# Side-chain changes in a minibinder against an HxlR-type protein

The target is a bacterial protein with an HxlR-type helix-turn-helix domain.

Target sequence: MPRRTESSKPKSGGPASRRSPCPVACALDLFGDRWTLLVIRDLFLGKTRFKDFCAAPEGIPTNLLSDRLERLSEGGLISRVPLEGGKRFGYELTKKGEALKPVLLAMMEWGLRWEEGTRADLWNRN

The binder is a helical miniprotein of 66 residues.

Starting sequence: HLLTEDEVQEFFKRSYQRVGEAEDKVEAFREAEREAKEMAKHLDPSKRKRVRNFVEFVRYLVEKDQ

This is the structural model for those sequences.
Amino acid sequence: MPRRTESSKPKSGGPASRRSPCPVACALDLFGDRWTLLVIRDLFLGKTRFKDFCAAPEGIPTNLLSDRLERLSEGGLISRVPLEGGKRFGYELTKKGEALKPVLLAMMEWGLRWEEGTRADLWNRN
Amino acid sequence: HLLTEDEVQEFFKRSYQRVGEAEDKVEAFREAEREAKEMAKHLDPSKRKRVRNFVEFVRYLVEKDQ
Repeated sequence: MPRRTESSKPKSGGPASRRSPCPVACALDLFGDRWTLLVIRDLFLGKTRFKDFCAAPEGIPTNLLSDRLERLSEGGLISRVPLEGGKRFGYELTKKGEALKPVLLAMMEWGLRWEEGTRADLWNRN
Repeated sequence: HLLTEDEVQEFFKRSYQRVGEAEDKVEAFREAEREAKEMAKHLDPSKRKRVRNFVEFVRYLVEKDQ
């Protein structure tokens, strides 16, 4: 019996090629570094501007932040949006990006449970 | 009139800080939620999901702080 395979690219805005079809590996290709989910956290907290992300207490270097925002945009997790009638631009979560909320919260829950000295209180301290 | 981005960012920052500093964070969150819903009426409709995302995320943080 002949075997037929159909090759197609993924429908996401991700890379043209992937190291693996594993969904965990694909997700890590988008946000699997020490910075990207912190940008997502800050987007959930209402931040939208490059300078706002730079001001986070973790101190992401500006060249890395630029690269991460571009990767998030190409991956379809954020979009660049005009602010104040187009004078400035910011970023907002897409529906795909908003779907990261349970992932971020699970990571926080794990950290609270297993990493001594962590706190859910992100309010007052760098 | 519509709020500027600076006014929106100031609201999120002040709201976040007040909830974090409050003795009764649950009550502070409920007040912040009411204020955020009122602010959303003065936003471009495309920005209202930011308010929803903020409120839901802060609710989670308050729940975990309890």

The target's site combines a hydrophobic helical surface (F44, L45, L104, L105, M108), nearby charges (E98, K101, E109), and loops around G46 and W123. The binder faces it with helices 1 and 3.

All structures and effects on binding here are computed predictions, not measurements. Each mutant is compared with the baseline, the best design so far, and a mutation is kept only if it improves the prediction.

## F to V at position 57

Binder F57, in helix 3, rests against target R41, F44, L45, L104 and L105. Valine is predicted to be tolerated. It reaches only F44 and L45, while binder K49 gains a salt bridge to target E92. The ring appears dispensable.

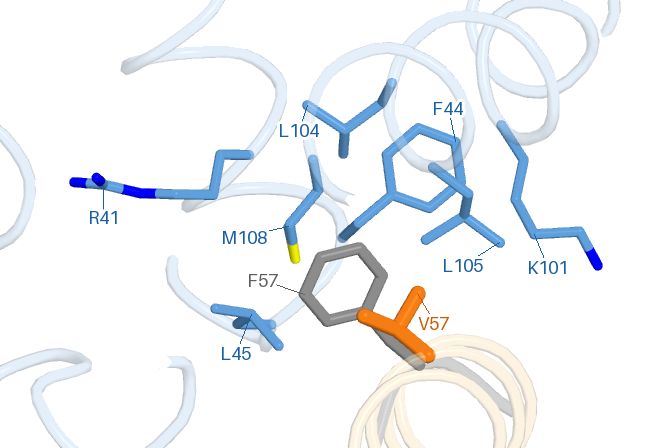
F to V at position 57, with the old side chain gray, the new one orange, and target residues including F44, L45 and L105 blue. These views use one predicted model apiece and draw its polar contacts as dashes; some don't hold up in repeat predictions, and the text doesn't count them.

## E to Q at position 21

Binder E21, in helix 1, makes no lasting contact with the target. With glutamine, predicted affinity is essentially unchanged. It too stays clear of the target, probably explaining why the charge matters little.

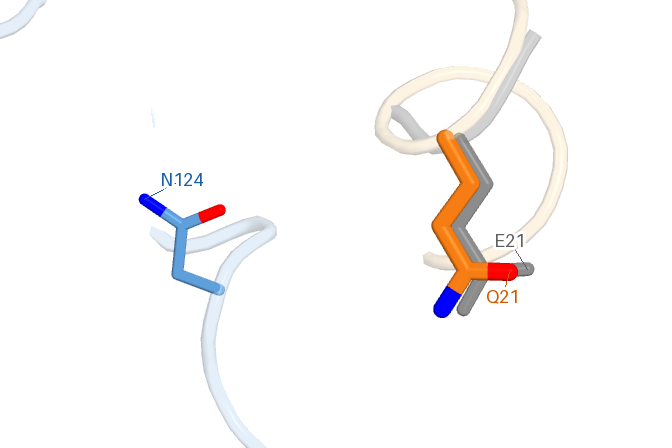
E to Q at position 21, with target N124.

## Q to W at position 9

Binder Q9, in helix 1, hydrogen-bonds to the backbone of target G46. Tryptophan is predicted to be damaging. The mutant has no reliably modelled placement, so the cause is uncertain, but a bulky ring may fit poorly against this loop.

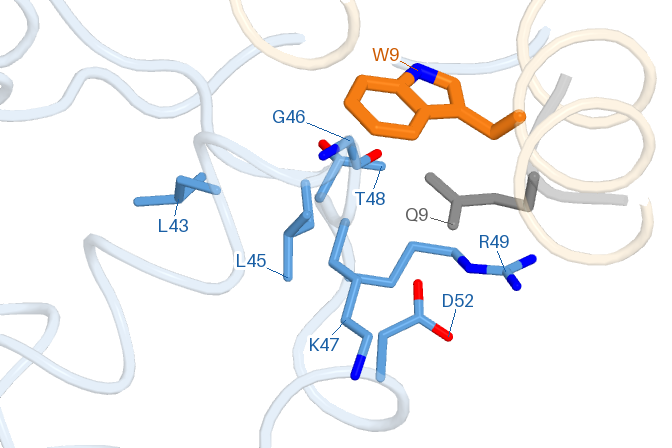
Q to W at position 9, overlaid on the baseline's pose, with target G46, K47 and T48.

## F to Y at position 57

Tyrosine adds a hydroxyl to binder F57, which lies on the target's hydrophobic surface. Predicted affinity holds steady. The new ring keeps the old contacts and adds target M108, apparently to little benefit.

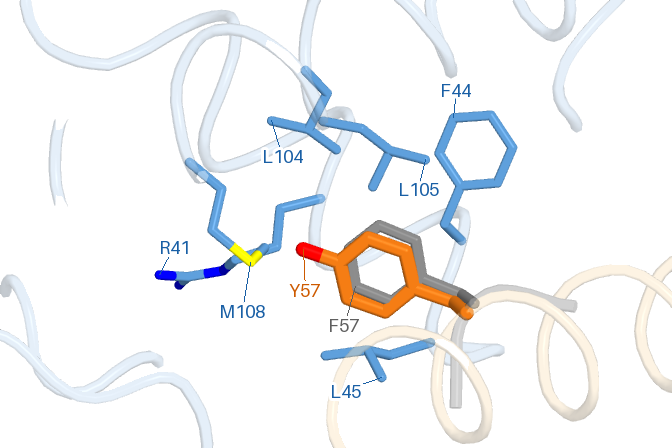
F to Y at position 57, with target F44, L45 and M108.

## F to W at position 57

Tryptophan enlarges the same binder ring, beside target F44 and L45. The mutation is predicted to be tolerated. Contacts extend to target K101 and M108, suggesting that there is room for bulk but little reward.

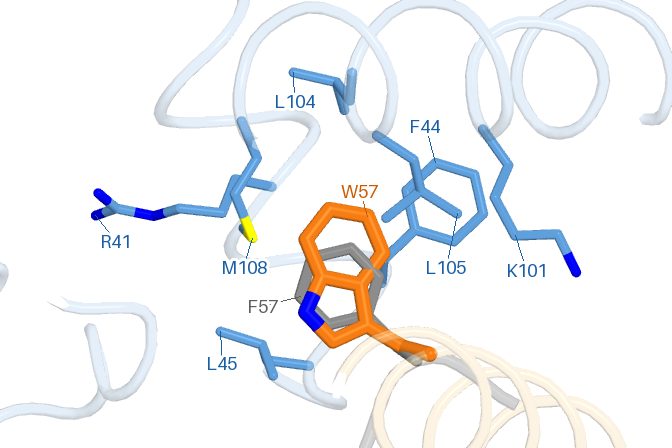
F to W at position 57, with target L45, K101 and M108.

## F to T at position 57

Small, polar threonine replaces the binder ring that spans target R41, F44, L45, L104 and L105. Predicted affinity stays about level. Threonine touches only L45, so other positions probably sustain the interface. The baseline retains F57.

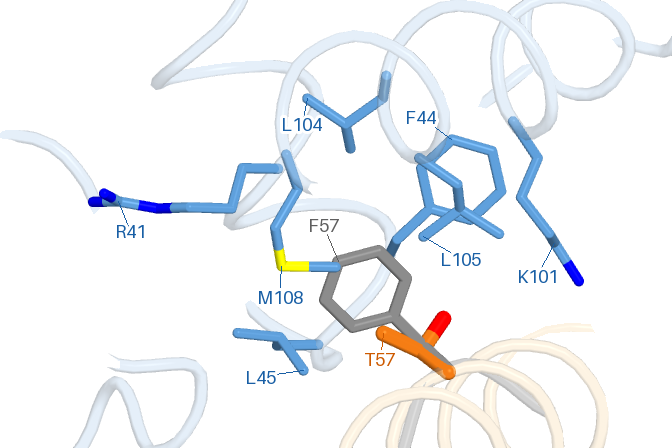
F to T at position 57, with target F44, L45 and L105.

## Y to R at position 16

Binder Y16, in helix 1, contacts target L45, L122 and W123, hydrogen-bonding to the backbone of the latter two. With arginine, predicted affinity increases, and this mutant becomes the baseline.

Arginine still touches L45 and W123 but now hydrogen-bonds to the L45 backbone. Its long side chain ends in donors suited to a backbone carbonyl, which may outweigh the nearby positive charge of target K47.

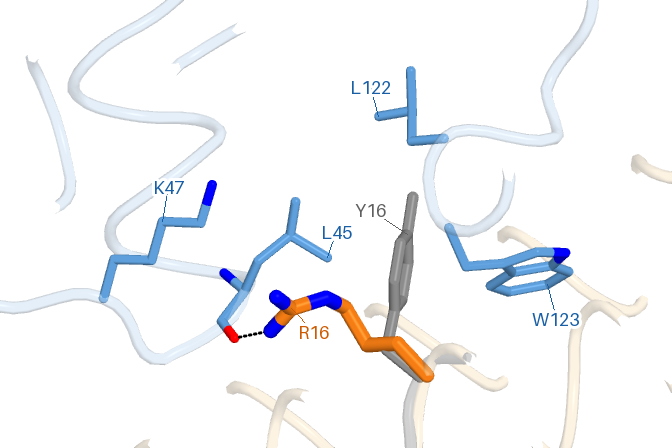
Y to R at position 16, with target L45, K47, L122 and W123.

## R to N at position 16

Asparagine replaces binder R16, which bonds to the target's L45 backbone and touches W123. Predicted affinity decreases sharply. No dependable pose emerges, though asparagine may simply be too short to make that bond.

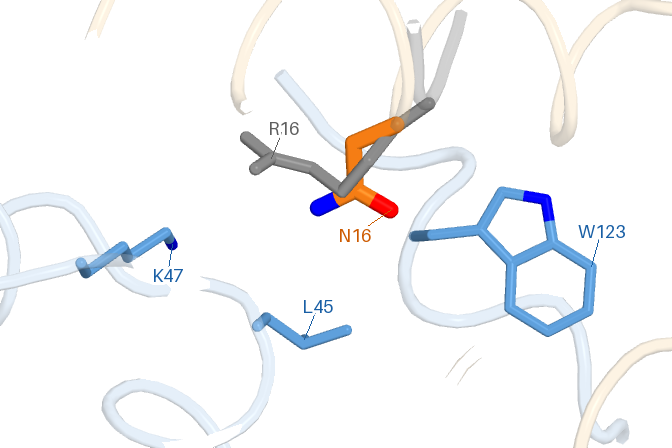
R to N at position 16, with target L45, K47 and W123.

## L to V at position 61

Binder L61, in helix 3, sits against target M108, L122 and W123. Valine is predicted to be tolerated. It keeps these partners and adds A120, while binder R50 loses its bond to the target's G46 backbone. A smaller hydrophobic residue seems sufficient.

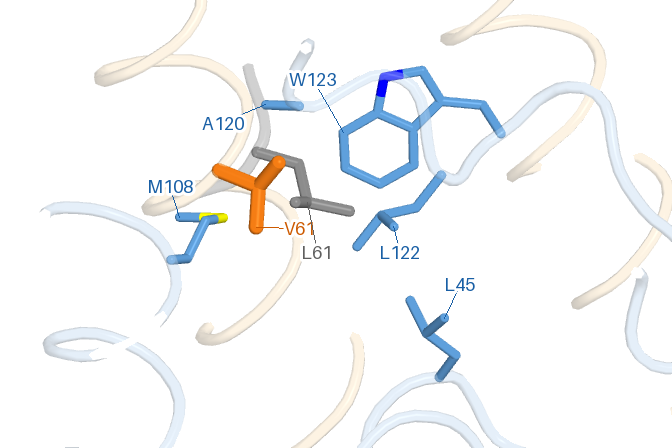
L to V at position 61, with target M108, A120, L122 and W123.

## V to L at position 19

Binder V19, in helix 1, touches target W123. Leucine is predicted to be strongly advantageous and joins R16 in the baseline.

The partner is still W123, but leucine's longer reach may fit the indole ring better. Elsewhere, binder D6 switches its salt bridge from target R49 to R88, and binder S46 gains a hydrogen bond to target E92. Some benefit may therefore come from a wider adjustment of the interface.

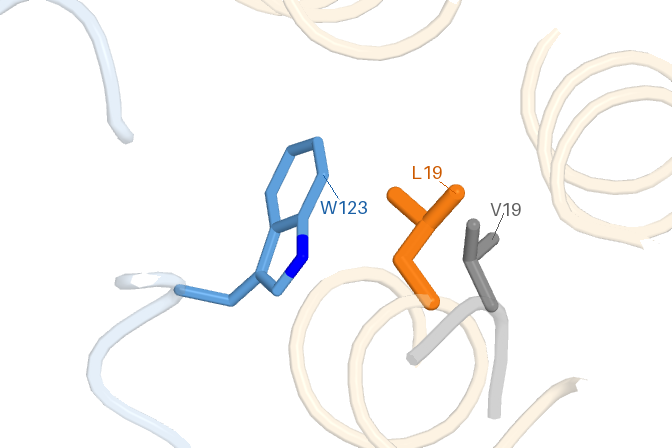
V to L at position 19, with target W123.

## K to R at position 49

Binder K49, in helix 3, forms a salt bridge with target E92, bonds to the L93 backbone and touches E98. Arginine leaves predicted affinity about the same. It adds a salt bridge to E98, but lysine probably already serves this acidic patch adequately.

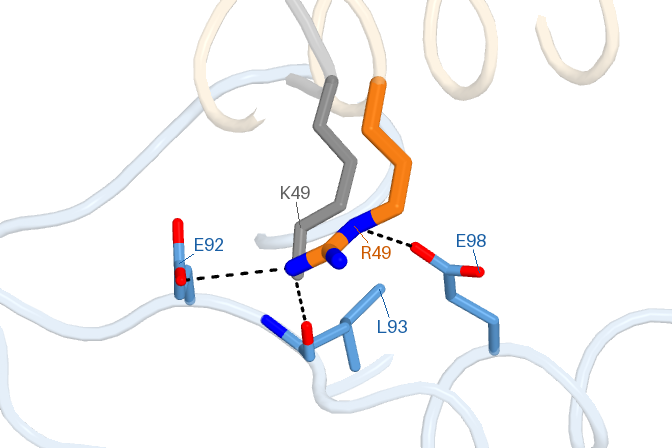
K to R at position 49, with target E92, L93 and E98.

## D to E at position 65

Binder D65, in helix 3, only grazes target A120 and D121. Glutamate is predicted to be tolerated, without improvement. It contacts target A120 and W123 and bonds to the D121 backbone, gains perhaps offset by restraining a more flexible side chain.

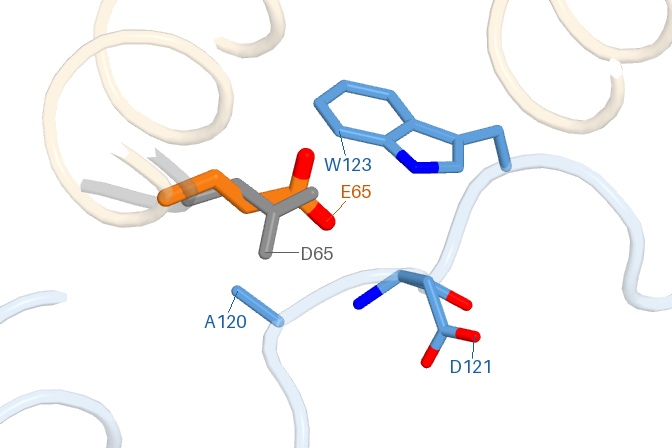
D to E at position 65, with target A120, D121 and W123.

## R to E at position 16

Binder R16 now bonds to the backbones of target L45 and N124 and leans on W123. With glutamate, predicted affinity decreases. A salt bridge to target K47 forms, but a carboxylate cannot donate hydrogen bonds to backbone carbonyls, which seem to matter more here than matching charge.

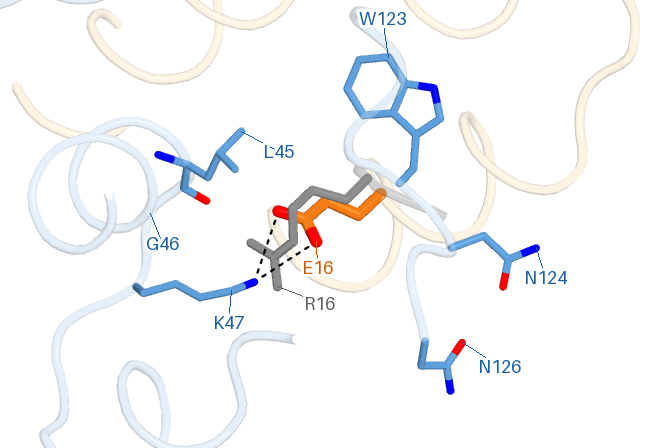
R to E at position 16, with target L45, K47, W123 and N124.

## F to V at position 54

Binder F54, in helix 3, lies against target L45. Valine is predicted to be damaging. It still touches L45, but binder R16 loses its bond to that residue's backbone, and binder S46 its bond to target E92. The ring may help position the binder for both.

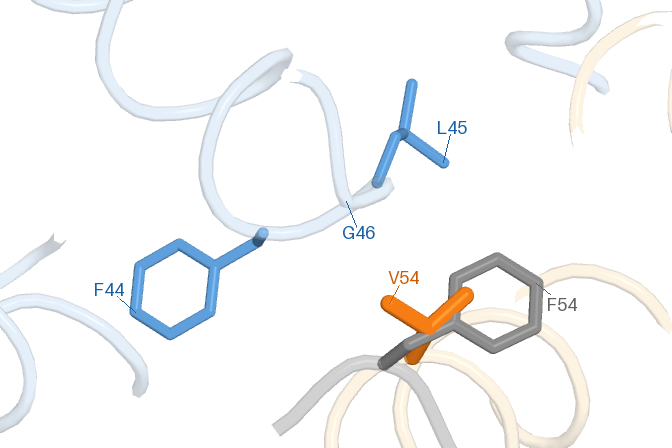
F to V at position 54, with target F44, L45 and G46.

## R to P at position 16

Proline replaces binder R16, the link to the target's L45 and N124 backbones. Predicted affinity decreases steeply. At this position only the contact with target W123 survives. Proline cannot donate those hydrogen bonds and probably also distorts helix 1.

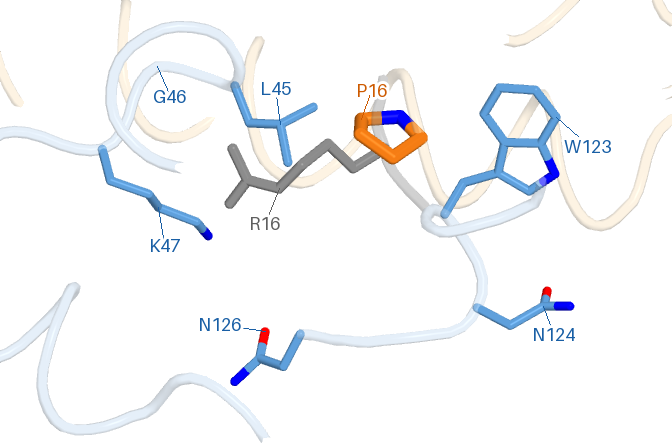
R to P at position 16, with target L45, W123 and N124.

## R to V at position 16

Valine takes the place of binder R16, which contacts target L45, W123 and N124. The mutation is predicted to be damaging. Valine touches W123 but makes neither backbone bond, suggesting that hydrophobic contact alone is insufficient.

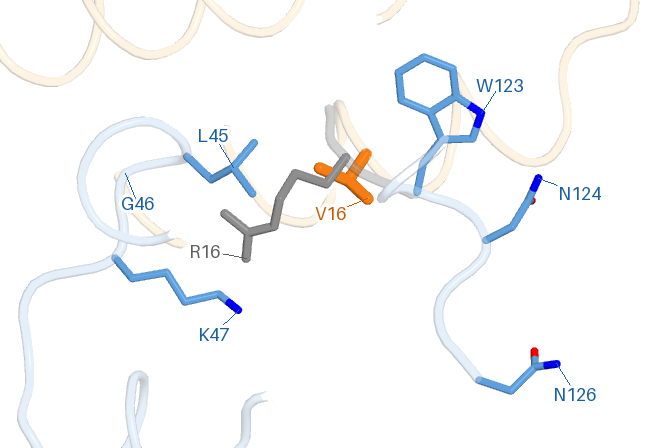
R to V at position 16, with target L45, W123 and N124.

## Y to E at position 60

Binder Y60, in helix 3, rests on target L105 and hydrogen-bonds to E109. With glutamate, predicted affinity increases, and the mutation is kept.

Glutamate retains the L105 contact but loses the hydrogen bond, while binder K64 shifts from target E109 to L105. These contacts do not clearly explain the gain. Glutamate might stabilize helix 3 by pairing with binder K64, one turn away.

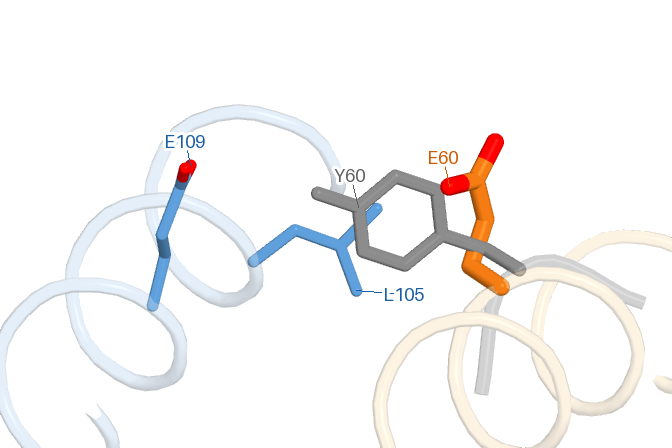
Y to E at position 60, with target L105 and E109.

## What this target wants from a binder

The best design combines Y to R at position 16, V to L at position 19 and Y to E at position 60. Its predicted affinity is far above that of the start, and its interface is confidently modelled.

Final sequence: HLLTEDEVQEFFKRSRQRLGEAEDKVEAFREAEREAKEMAKHLDPSKRKRVRNFVEFVRELVEKDQ

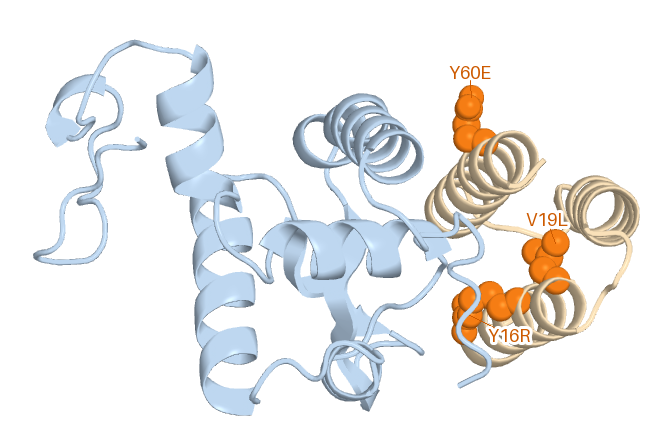
The final complex, with the target pale blue, the binder pale orange, and side chains that differ from the start as orange spheres.

On binder helix 1, the predictions favor arginine at position 16 to reach the target's L45 backbone, leucine at 19 against target W123, and glutamine over tryptophan at 9, beside target G46. On helix 3, they favor phenylalanine over valine at 54, against target L45, and glutamate over tyrosine at 60.

Other binder positions are more forgiving. Position 57 accepts small or aromatic side chains despite its central location, 61 takes leucine or valine, 49 takes lysine or arginine, and 65 takes either acidic residue. Added contacts at these positions bring no clear predicted gain.

The predictions argue against a bulky ring at binder position 9, a small side chain at 54, and giving up arginine at 16, especially for asparagine or proline.